The target is a bacterial protein of the nuclear transport factor 2 family. Its site is mostly helical, bordered by loops and a stretch of strand, and the binder is a 119-residue nanobody.

Target sequence: MQTTRDLTAIGETVHTYFEGMHLGDTARLRQAFHPQAFLFGYFNDAFCHDSLDAWMREVESTPKPAENGEPFDMRIVATDVTGRVATVKVAALYLGLRFTDYLTLAQFGERWQIVNKAYHHD

Starting binder: QVQLQESGGGLVQAGGSLRLSCAASGFTSDIYSNGWYRQAPGKEREFVAWISLDGSLYYADSVKGRFTISRDNAKNTVYLQMNSLKPEDTAVYYCARSDIEGAEISSYWGQGTQVTVSS

Predicted complex (target, then binder):
């Protein structure tokens, strides 16, 4: 049983997600997310839902945060792991907004991937 | 107590070169990424370069081909080699670091080093 290795692997997947967001790198985001993942949340008080592919197109059409001078400011708030699934709460600066993400991850072999993202910004 | 210390800034003529260093001390994580940002007087902070967890390199379009980010993990030091410097590169340069320990991710910034490029 390698609970510490699971936590490290989850951390690496979430950091890959952070880098993908900050750098606008959709290849990196696709490494962190399962291909069938969905994203749900609230943006400017509107409920949004997207497949991974739809979200990747949105990222590609959006100015990259790093290139707009945005500092890298993203962290894990809490992590809860049970067996081969986990939930991770994130606090992230993205596109000038303070987001809270609730990520659901699952383990596929030795890899952990995000299968769902629920989000809200202040 | 963790710390990032930039060094290597200074005054240089256009077309010249400088090498910035960012020494990390007090960190316990072996899993981290690094970056460089800059801020010129009267302007917003600007991304310069980034080394991802897996070693992939990213550069702002304005510095591609002229600047090189690198890392010496044995010395806990990140470098920015700046060649063919232009007056537009004049700024305070900041080192950034993002660490992973288990499922915790923390970000750190240095105090900055001044680079001045004269015409």
């Amino acid at each position: 049983m390698q609970t510490t290795r699971d936590l490290t692997a989850i951390g690496e997947t979430v950091h890959t997600y952070f880098e993908g967001m900050h750098l606008g790198d959709t290849a990196r985001l696709r490494q962190a997310f399962h291909p069938q993942a969905f994203l749900f949340g609230y943006f400017n008080d509107a409920f949004c839902h997207d497949s991974l592919d739809a979200w990747m197109r949105e990222v590609e059409s959006t100015p990259k945060p790093a290139e707009n001078g945005e500092p890298f400011d993203m962290r894990i708030v809490a992590t809860d792991v049970t067996g081969r699934v986990a939930t991770v709460k994130v606090a992230a600066l993205y596109l000038g907004l303070r987001f809270t993400d609730y990520l659901t991850l699952a383990q596929f072999g030795e890899r952990w991937q995000i299968v769902n993202k629920a989000y809200h910004h202040d | 107590q963790v710390q990032l210390q930039e060094s290597g800034g200074g005054l240089v003529q256009a077309g010249g070169s400088l090498r910035l260093s960012c020494a990390a001390s007090g960190f316990t994580s072996d899993i981290y990424s690094n970056g460089w940002y800059r801020q010129a007087p009267g302007k917003e902070r600007e991304f310069v370069a980034w080394i991802s967890l897996d070693g992939s390199l990213y550069y702002a379009d304005s510095v591609k081909g002229r600047f090189t980010i690198s890392r010496d993990n044995a010395k806990n030091t990140v470098y920015l080699q700046m060649n063919s410097l232009k007056p537009e590169d004049t700024a305070v340069y900041y080192c950034a670091r993002s660490d992973i320990e288990g499922a915790e991710i923390s970000s750190y910034w240095g105090q900055g080093t001044q680079v001045t490029v004269s015409s």

All structures here are computed models, and all outcomes are predictions drawn from them, not measurements. Numbering runs sequentially along each chain and follows no antibody scheme. Each round makes one substitution in the reference, the best binder so far, which changes only when a variant beats it.

Round 1 puts arginine in place of Ser98, a CDR3 residue that hydrogen-bonds to target His15 and rests against His15 and Phe72. Predicted binding is far worse than that of the reference. The variant has no reliable pose, so crowding by the long, charged side chain is only a guess.

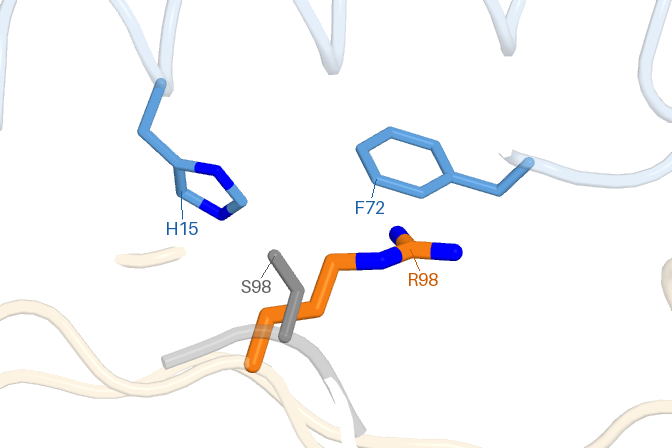
Arginine (orange) in place of Ser98 (gray), with target His15 and Phe72 in blue. Each close-up shows one of several predicted models, with close polar atoms joined by dashes; the description keeps to bonds found in a majority of the models.

Round 2 tries methionine in place of Ser98, beside the same target rings. This variant is predicted to bind far worse. Again no dependable pose emerges; since methionine is neutral, charge alone seems unlikely to explain both results.

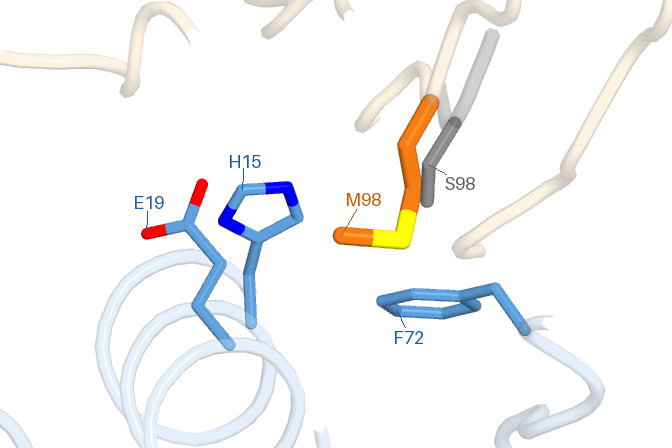
Methionine in place of Ser98, with target His15, Glu19 and Phe72.

Round 3 puts asparagine in place of CDR3's Ser107, which only grazes target Phe72 and Met74. With asparagine installed, the binder is expected to be superior, and it becomes the reference. Asn107 lies against Phe72 and hydrogen-bonds to the Met74 backbone, while binder Ile31 gains contact with target Glu12. The amide probably spans a gap that serine cannot.

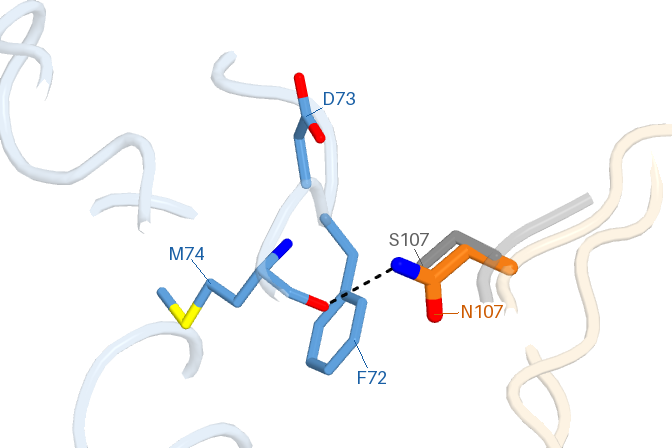
Asparagine in place of Ser107, with target Phe72, Asp73 and Met74.

Round 4 tests leucine in place of Ser33, a CDR1 residue hydrogen-bonded to target Glu19. After the substitution, computed affinity is far lower. No trustworthy pose results, possibly because leucine adds bulk and cannot supply that bond.

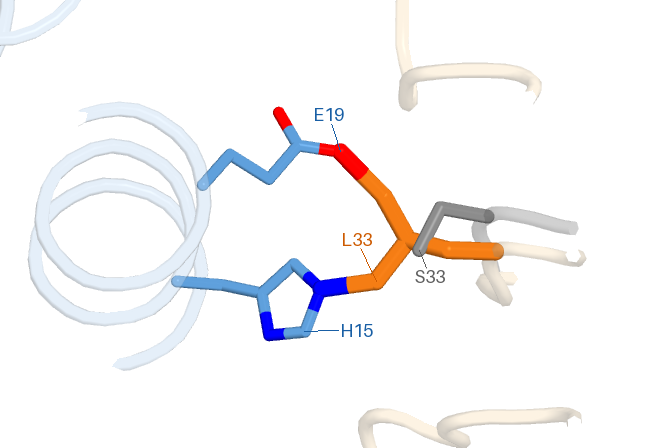
Leucine in place of Ser33, with target His15 and Glu19.

Round 5 puts methionine in place of Asn107, which engages target Phe72 and the Met74 backbone. Predicted verdict: a roughly equivalent binder, so asparagine stays. Methionine keeps the Phe72 contact without the backbone bond, and binder Trp50 and Ser98 lose some packing. Nonpolar contact with the ring may offset these losses.

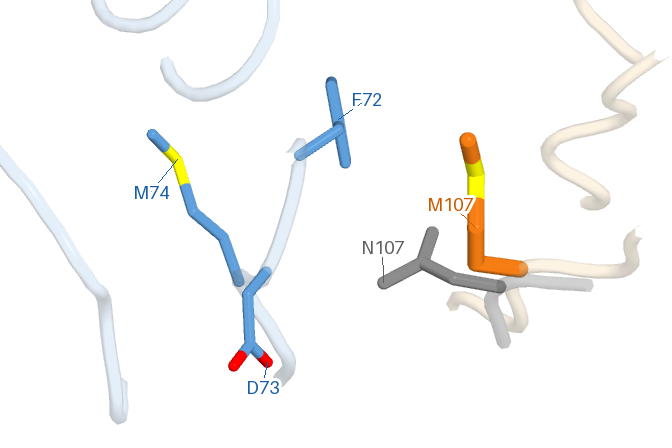
Methionine in place of Asn107, with target Phe72, Asp73 and Met74.

Round 6 tries phenylalanine in place of CDR2's Leu53, which leans on target His15 and hydrogen-bonds through its backbone to Glu19. Modelled binding is far better than that of the reference, and the substitution is carried forward. Phe53 covers target Glu12 as well as His15. Binder Ser52 gains a hydrogen bond to target Glu19, while binder Ser98 loses its hold on His15 and Phe72. The broad ring plausibly fits the helix surface better.

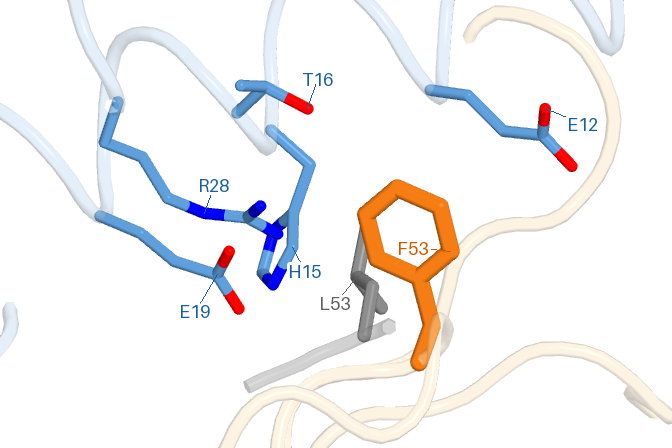
Phenylalanine in place of Leu53, with target Glu12, His15, Thr16, Glu19 and Arg28.

Round 7 puts aspartate in place of CDR2's Ser56, which just brushes target Arg28. This variant is predicted to bind worse. The binder sits differently, and Asp56 makes no lasting target contact. A nearby arginine does not guarantee a salt bridge, perhaps because binder Asp54 already supplies one.

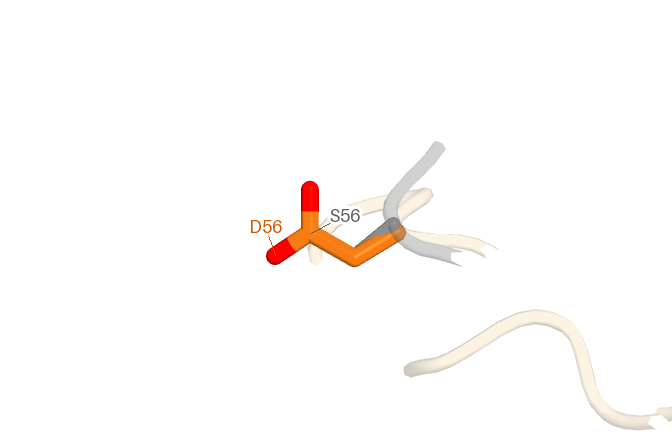
Aspartate in place of Ser56, with the old binder laid onto the new pose and no target residue near enough to draw.

Round 8 tests leucine in place of CDR3's Gly102, which skims target Leu7, Thr8 and Gly11. With leucine installed, the binder is expected to be far inferior. Its placement is uncertain; the loop may need glycine's small size or backbone flexibility.

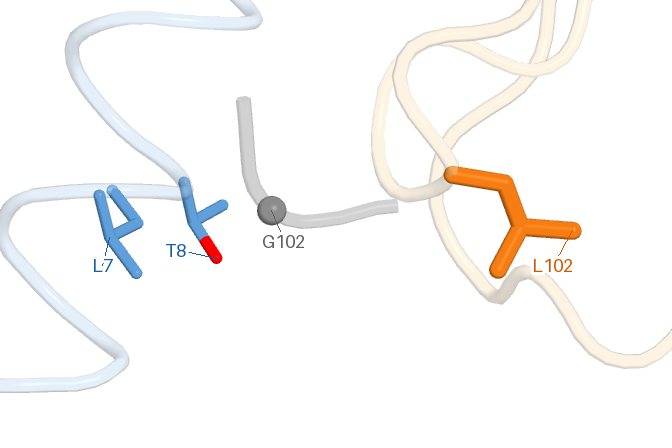
Leucine in place of Gly102, laid onto the earlier pose, with target Leu7 and Thr8.

Round 9 puts asparagine in place of CDR2's Trp50, which hydrogen-bonds to target Glu19 and presses against Glu19 and Phe72. Computed affinity afterwards is far lower. In a shifted pose, Asn50 bonds to target Glu19 and Arg28 and touches Leu23, but binder Asp54 loses its salt bridge to Arg28, and binder Tyr58 its bond to target Asp25. The indole probably braces the surrounding interface.

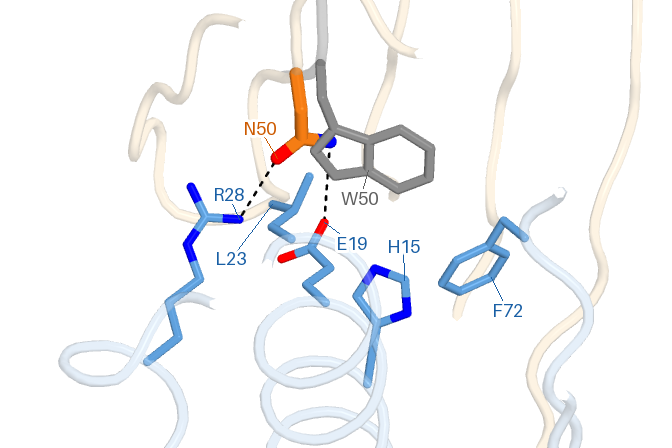
Asparagine in place of Trp50, with target His15, Glu19, Leu23, Arg28 and Phe72.

Round 10 tries tyrosine in place of Ser98, now only in faint contact with target His15 and Phe72. Predicted verdict: a greatly impaired binder. Tyrosine meets both rings, but binder Tyr58 loses its bond to target Asp25, and binder Ile105 and Asn107 lose packing against target Val14 and Phe72, respectively. Making room for it seems to unseat other residues.

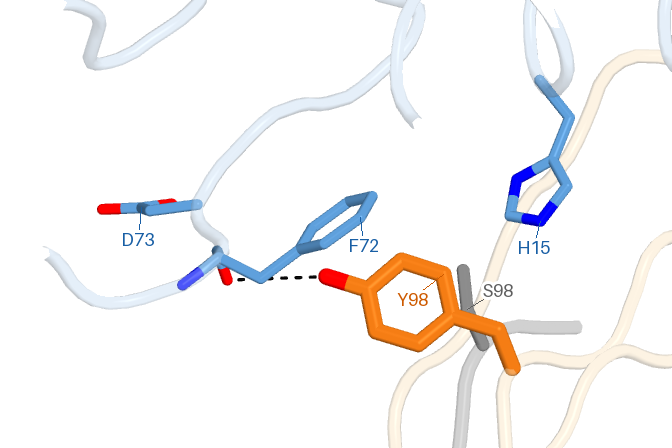
Tyrosine in place of Ser98, with target His15, Phe72 and Asp73.

Round 11 puts threonine in place of the same lightly engaged Ser98. Predicted binding is worse than that of the reference. Thr98 touches target His15, but binder Trp50 loses packing against target Glu19 and Phe72, and Tyr58 again loses its Asp25 bond. Threonine retains a hydroxyl, so limited space best fits all the variants here.

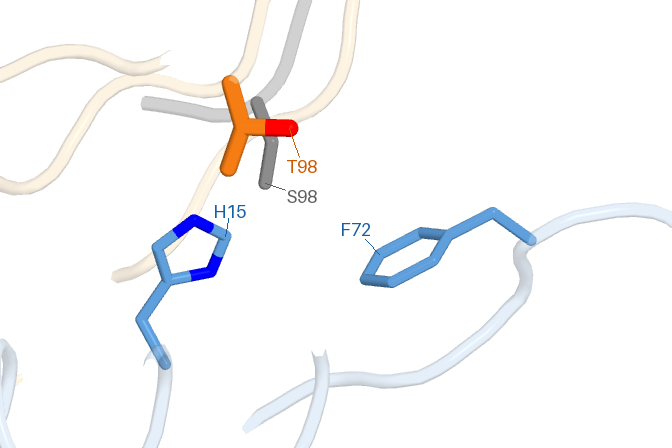
Threonine in place of Ser98, with target His15 and Phe72.

Round 12 tests phenylalanine in place of Ser33, which now nestles against target His15 and hydrogen-bonds to it and Glu19. The variant is predicted to bind far worse. No convincing pose appears; the ring likely overfills this polar spot.

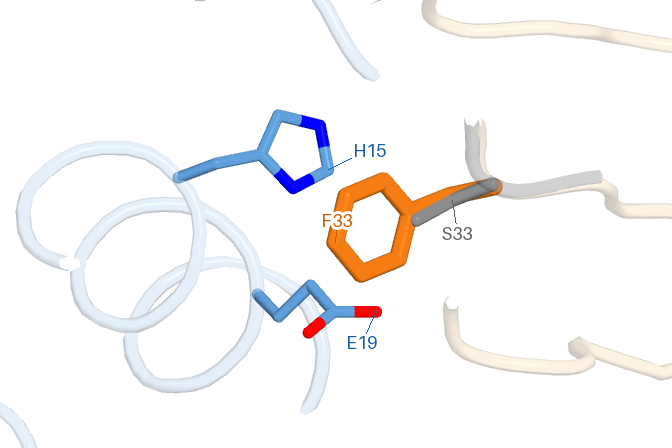
Phenylalanine in place of Ser33, with target His15 and Glu19.

Round 13 puts asparagine in place of CDR2's Ser52, which hydrogen-bonds to target Glu19 and Arg28. With it installed, the binder is expected to be far inferior. The pose is unresolved. Although polar, the amide may be too long to reproduce serine's bonding geometry.

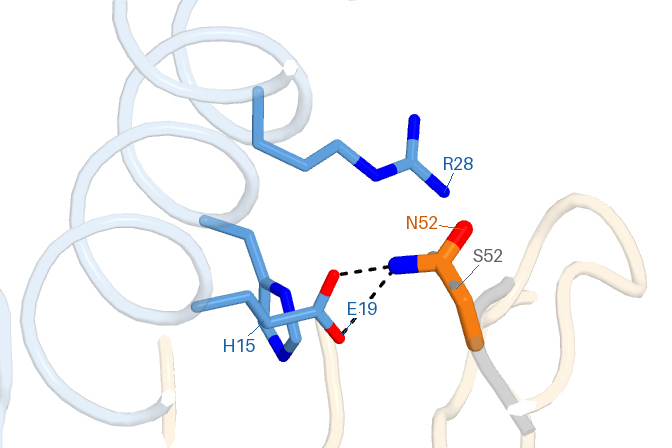
Asparagine in place of Ser52, with target His15, Glu19 and Arg28.

Round 14 tries tyrosine in place of CDR3's Ala103, which sits against target Leu7 and Thr79 and shares a backbone hydrogen bond with Leu7. After the substitution, modelled affinity is far lower. Tyrosine touches both residues but lacks the bond, suggesting that its bulk displaces the loop backbone.

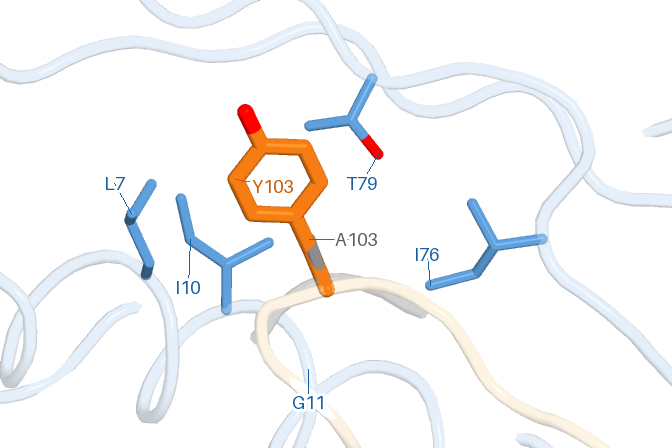
Tyrosine in place of Ala103, with target Leu7, Ile10, Gly11, Ile76 and Thr79.

Round 15 puts asparagine in place of CDR1's Ile31, which lightly touches target Thr8 and Glu12. Predicted verdict: a severely impaired binder. Asn31 hydrogen-bonds to target Arg75 in a different pose. Isoleucine's slight contacts do not explain so large a loss.

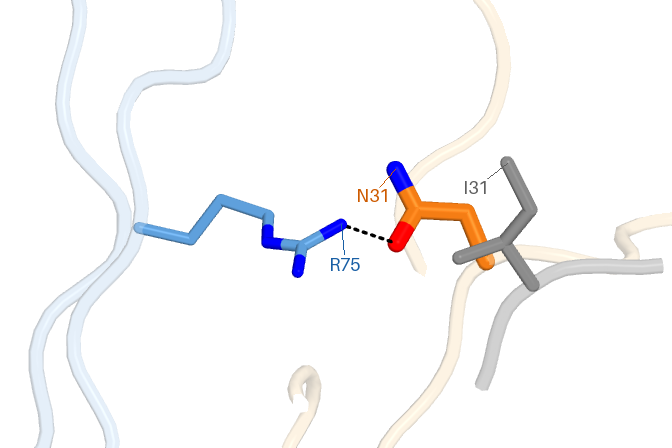
Asparagine in place of Ile31, with target Arg75 and the old binder laid onto the new pose.

Round 16 tests arginine in place of Ser33, the hydrogen-bond partner of target His15 and Glu19. Computed binding is far worse than that of the reference. No credible pose emerges despite a charge complementary to Glu19. As with leucine and phenylalanine, size is the likely obstacle.

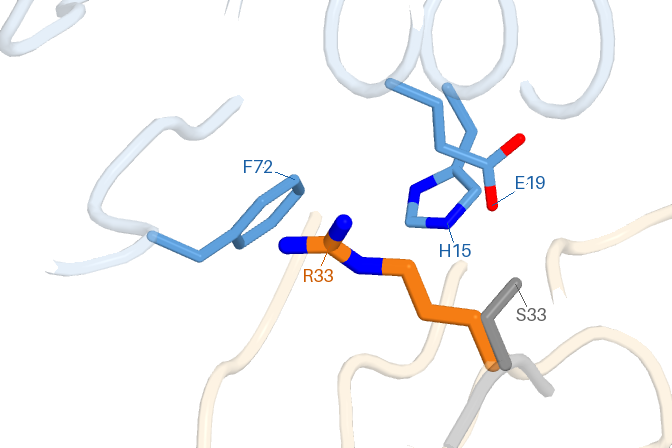
Arginine in place of Ser33, laid onto the earlier pose, with target His15, Glu19 and Phe72.

Round 17 puts tryptophan in place of CDR2's Tyr58, which rests on target Leu23 and Asp25 and hydrogen-bonds to Asp25 and Arg28. This variant is predicted to bind better and becomes the reference. Trp58 keeps the Leu23 contact and the Asp25 bond, and lies against Arg28 instead of hydrogen-bonding to it. The larger aromatic face probably suits the arginine.

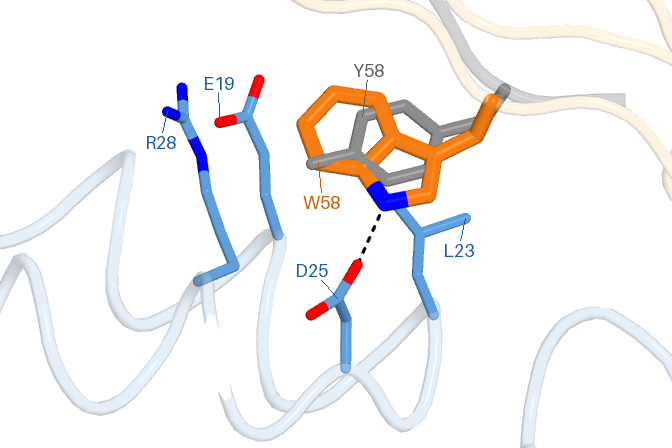
Tryptophan in place of Tyr58, with target Glu19, Leu23, Asp25 and Arg28.

Round 18 tries arginine in place of Ser52, still bonded to target Glu19 and Arg28. With arginine installed, the binder is expected to be far inferior. Arg52 forms a salt bridge with Glu19 and a hydrogen bond to target Thr16, but crowds the like-charged Arg28. Binder Ser56 and Ser98 gain hydrogen bonds, while binder Asp54 loses its salt bridge and Ser33 its hold on target His15. Bulk, compounded by repulsion, probably outweighs the gains.

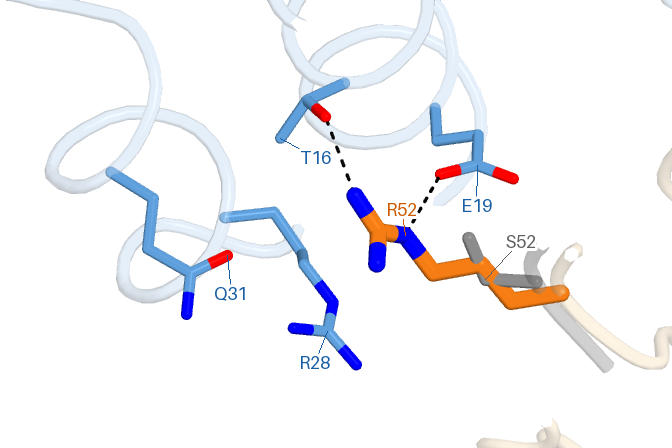
Arginine in place of Ser52, with target Thr16, Glu19, Arg28 and Gln31.

The best design is the round 17 variant, carrying Phe53, Trp58 and Asn107. Its interface is confidently modelled, and it is predicted to bind far better than the start.

Final binder: QVQLQESGGGLVQAGGSLRLSCAASGFTSDIYSNGWYRQAPGKEREFVAWISFDGSLWYADSVKGRFTISRDNAKNTVYLQMNSLKPEDTAVYYCARSDIEGAEISNYWGQGTQVTVSS

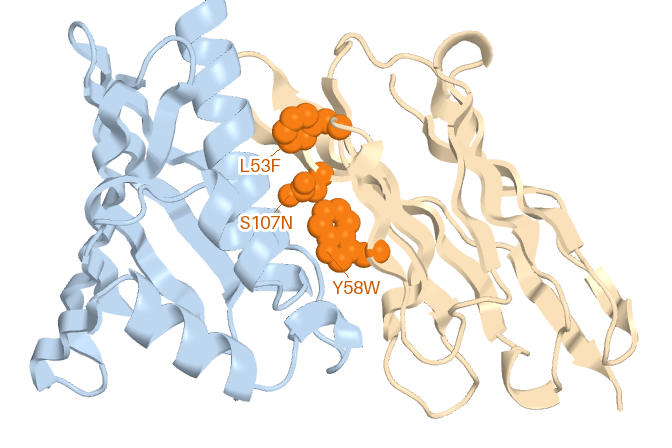
The final complex, with the target pale blue, the binder pale orange and the side chains that differ from the start as orange spheres.

The predictions favor a compact polar center flanked by aromatic rings. On the binder, Ser33 and Ser52 supply small hydroxyl side chains to the patch formed by target His15, Glu19 and Arg28, and position 98 also does best as serine. Around them, binder Trp50 spans target Glu19 and Phe72, Phe53 covers target Glu12 and His15, and Trp58 meets target Leu23, Asp25 and Arg28. Binder position 107 favors enough reach for target Phe72, with asparagine and methionine about equal. Binder Asp54 adds a salt bridge, and Ile100 and Ile105 nonpolar packing, though none of these is varied.

The models disfavor enlarging binder positions 33, 52, 98, 102 or 103, replacing Trp50 or Ile31 with asparagine, and placing aspartate at 56. A new contact or complementary charge is a poor predicted trade when it disturbs the interactions already in place.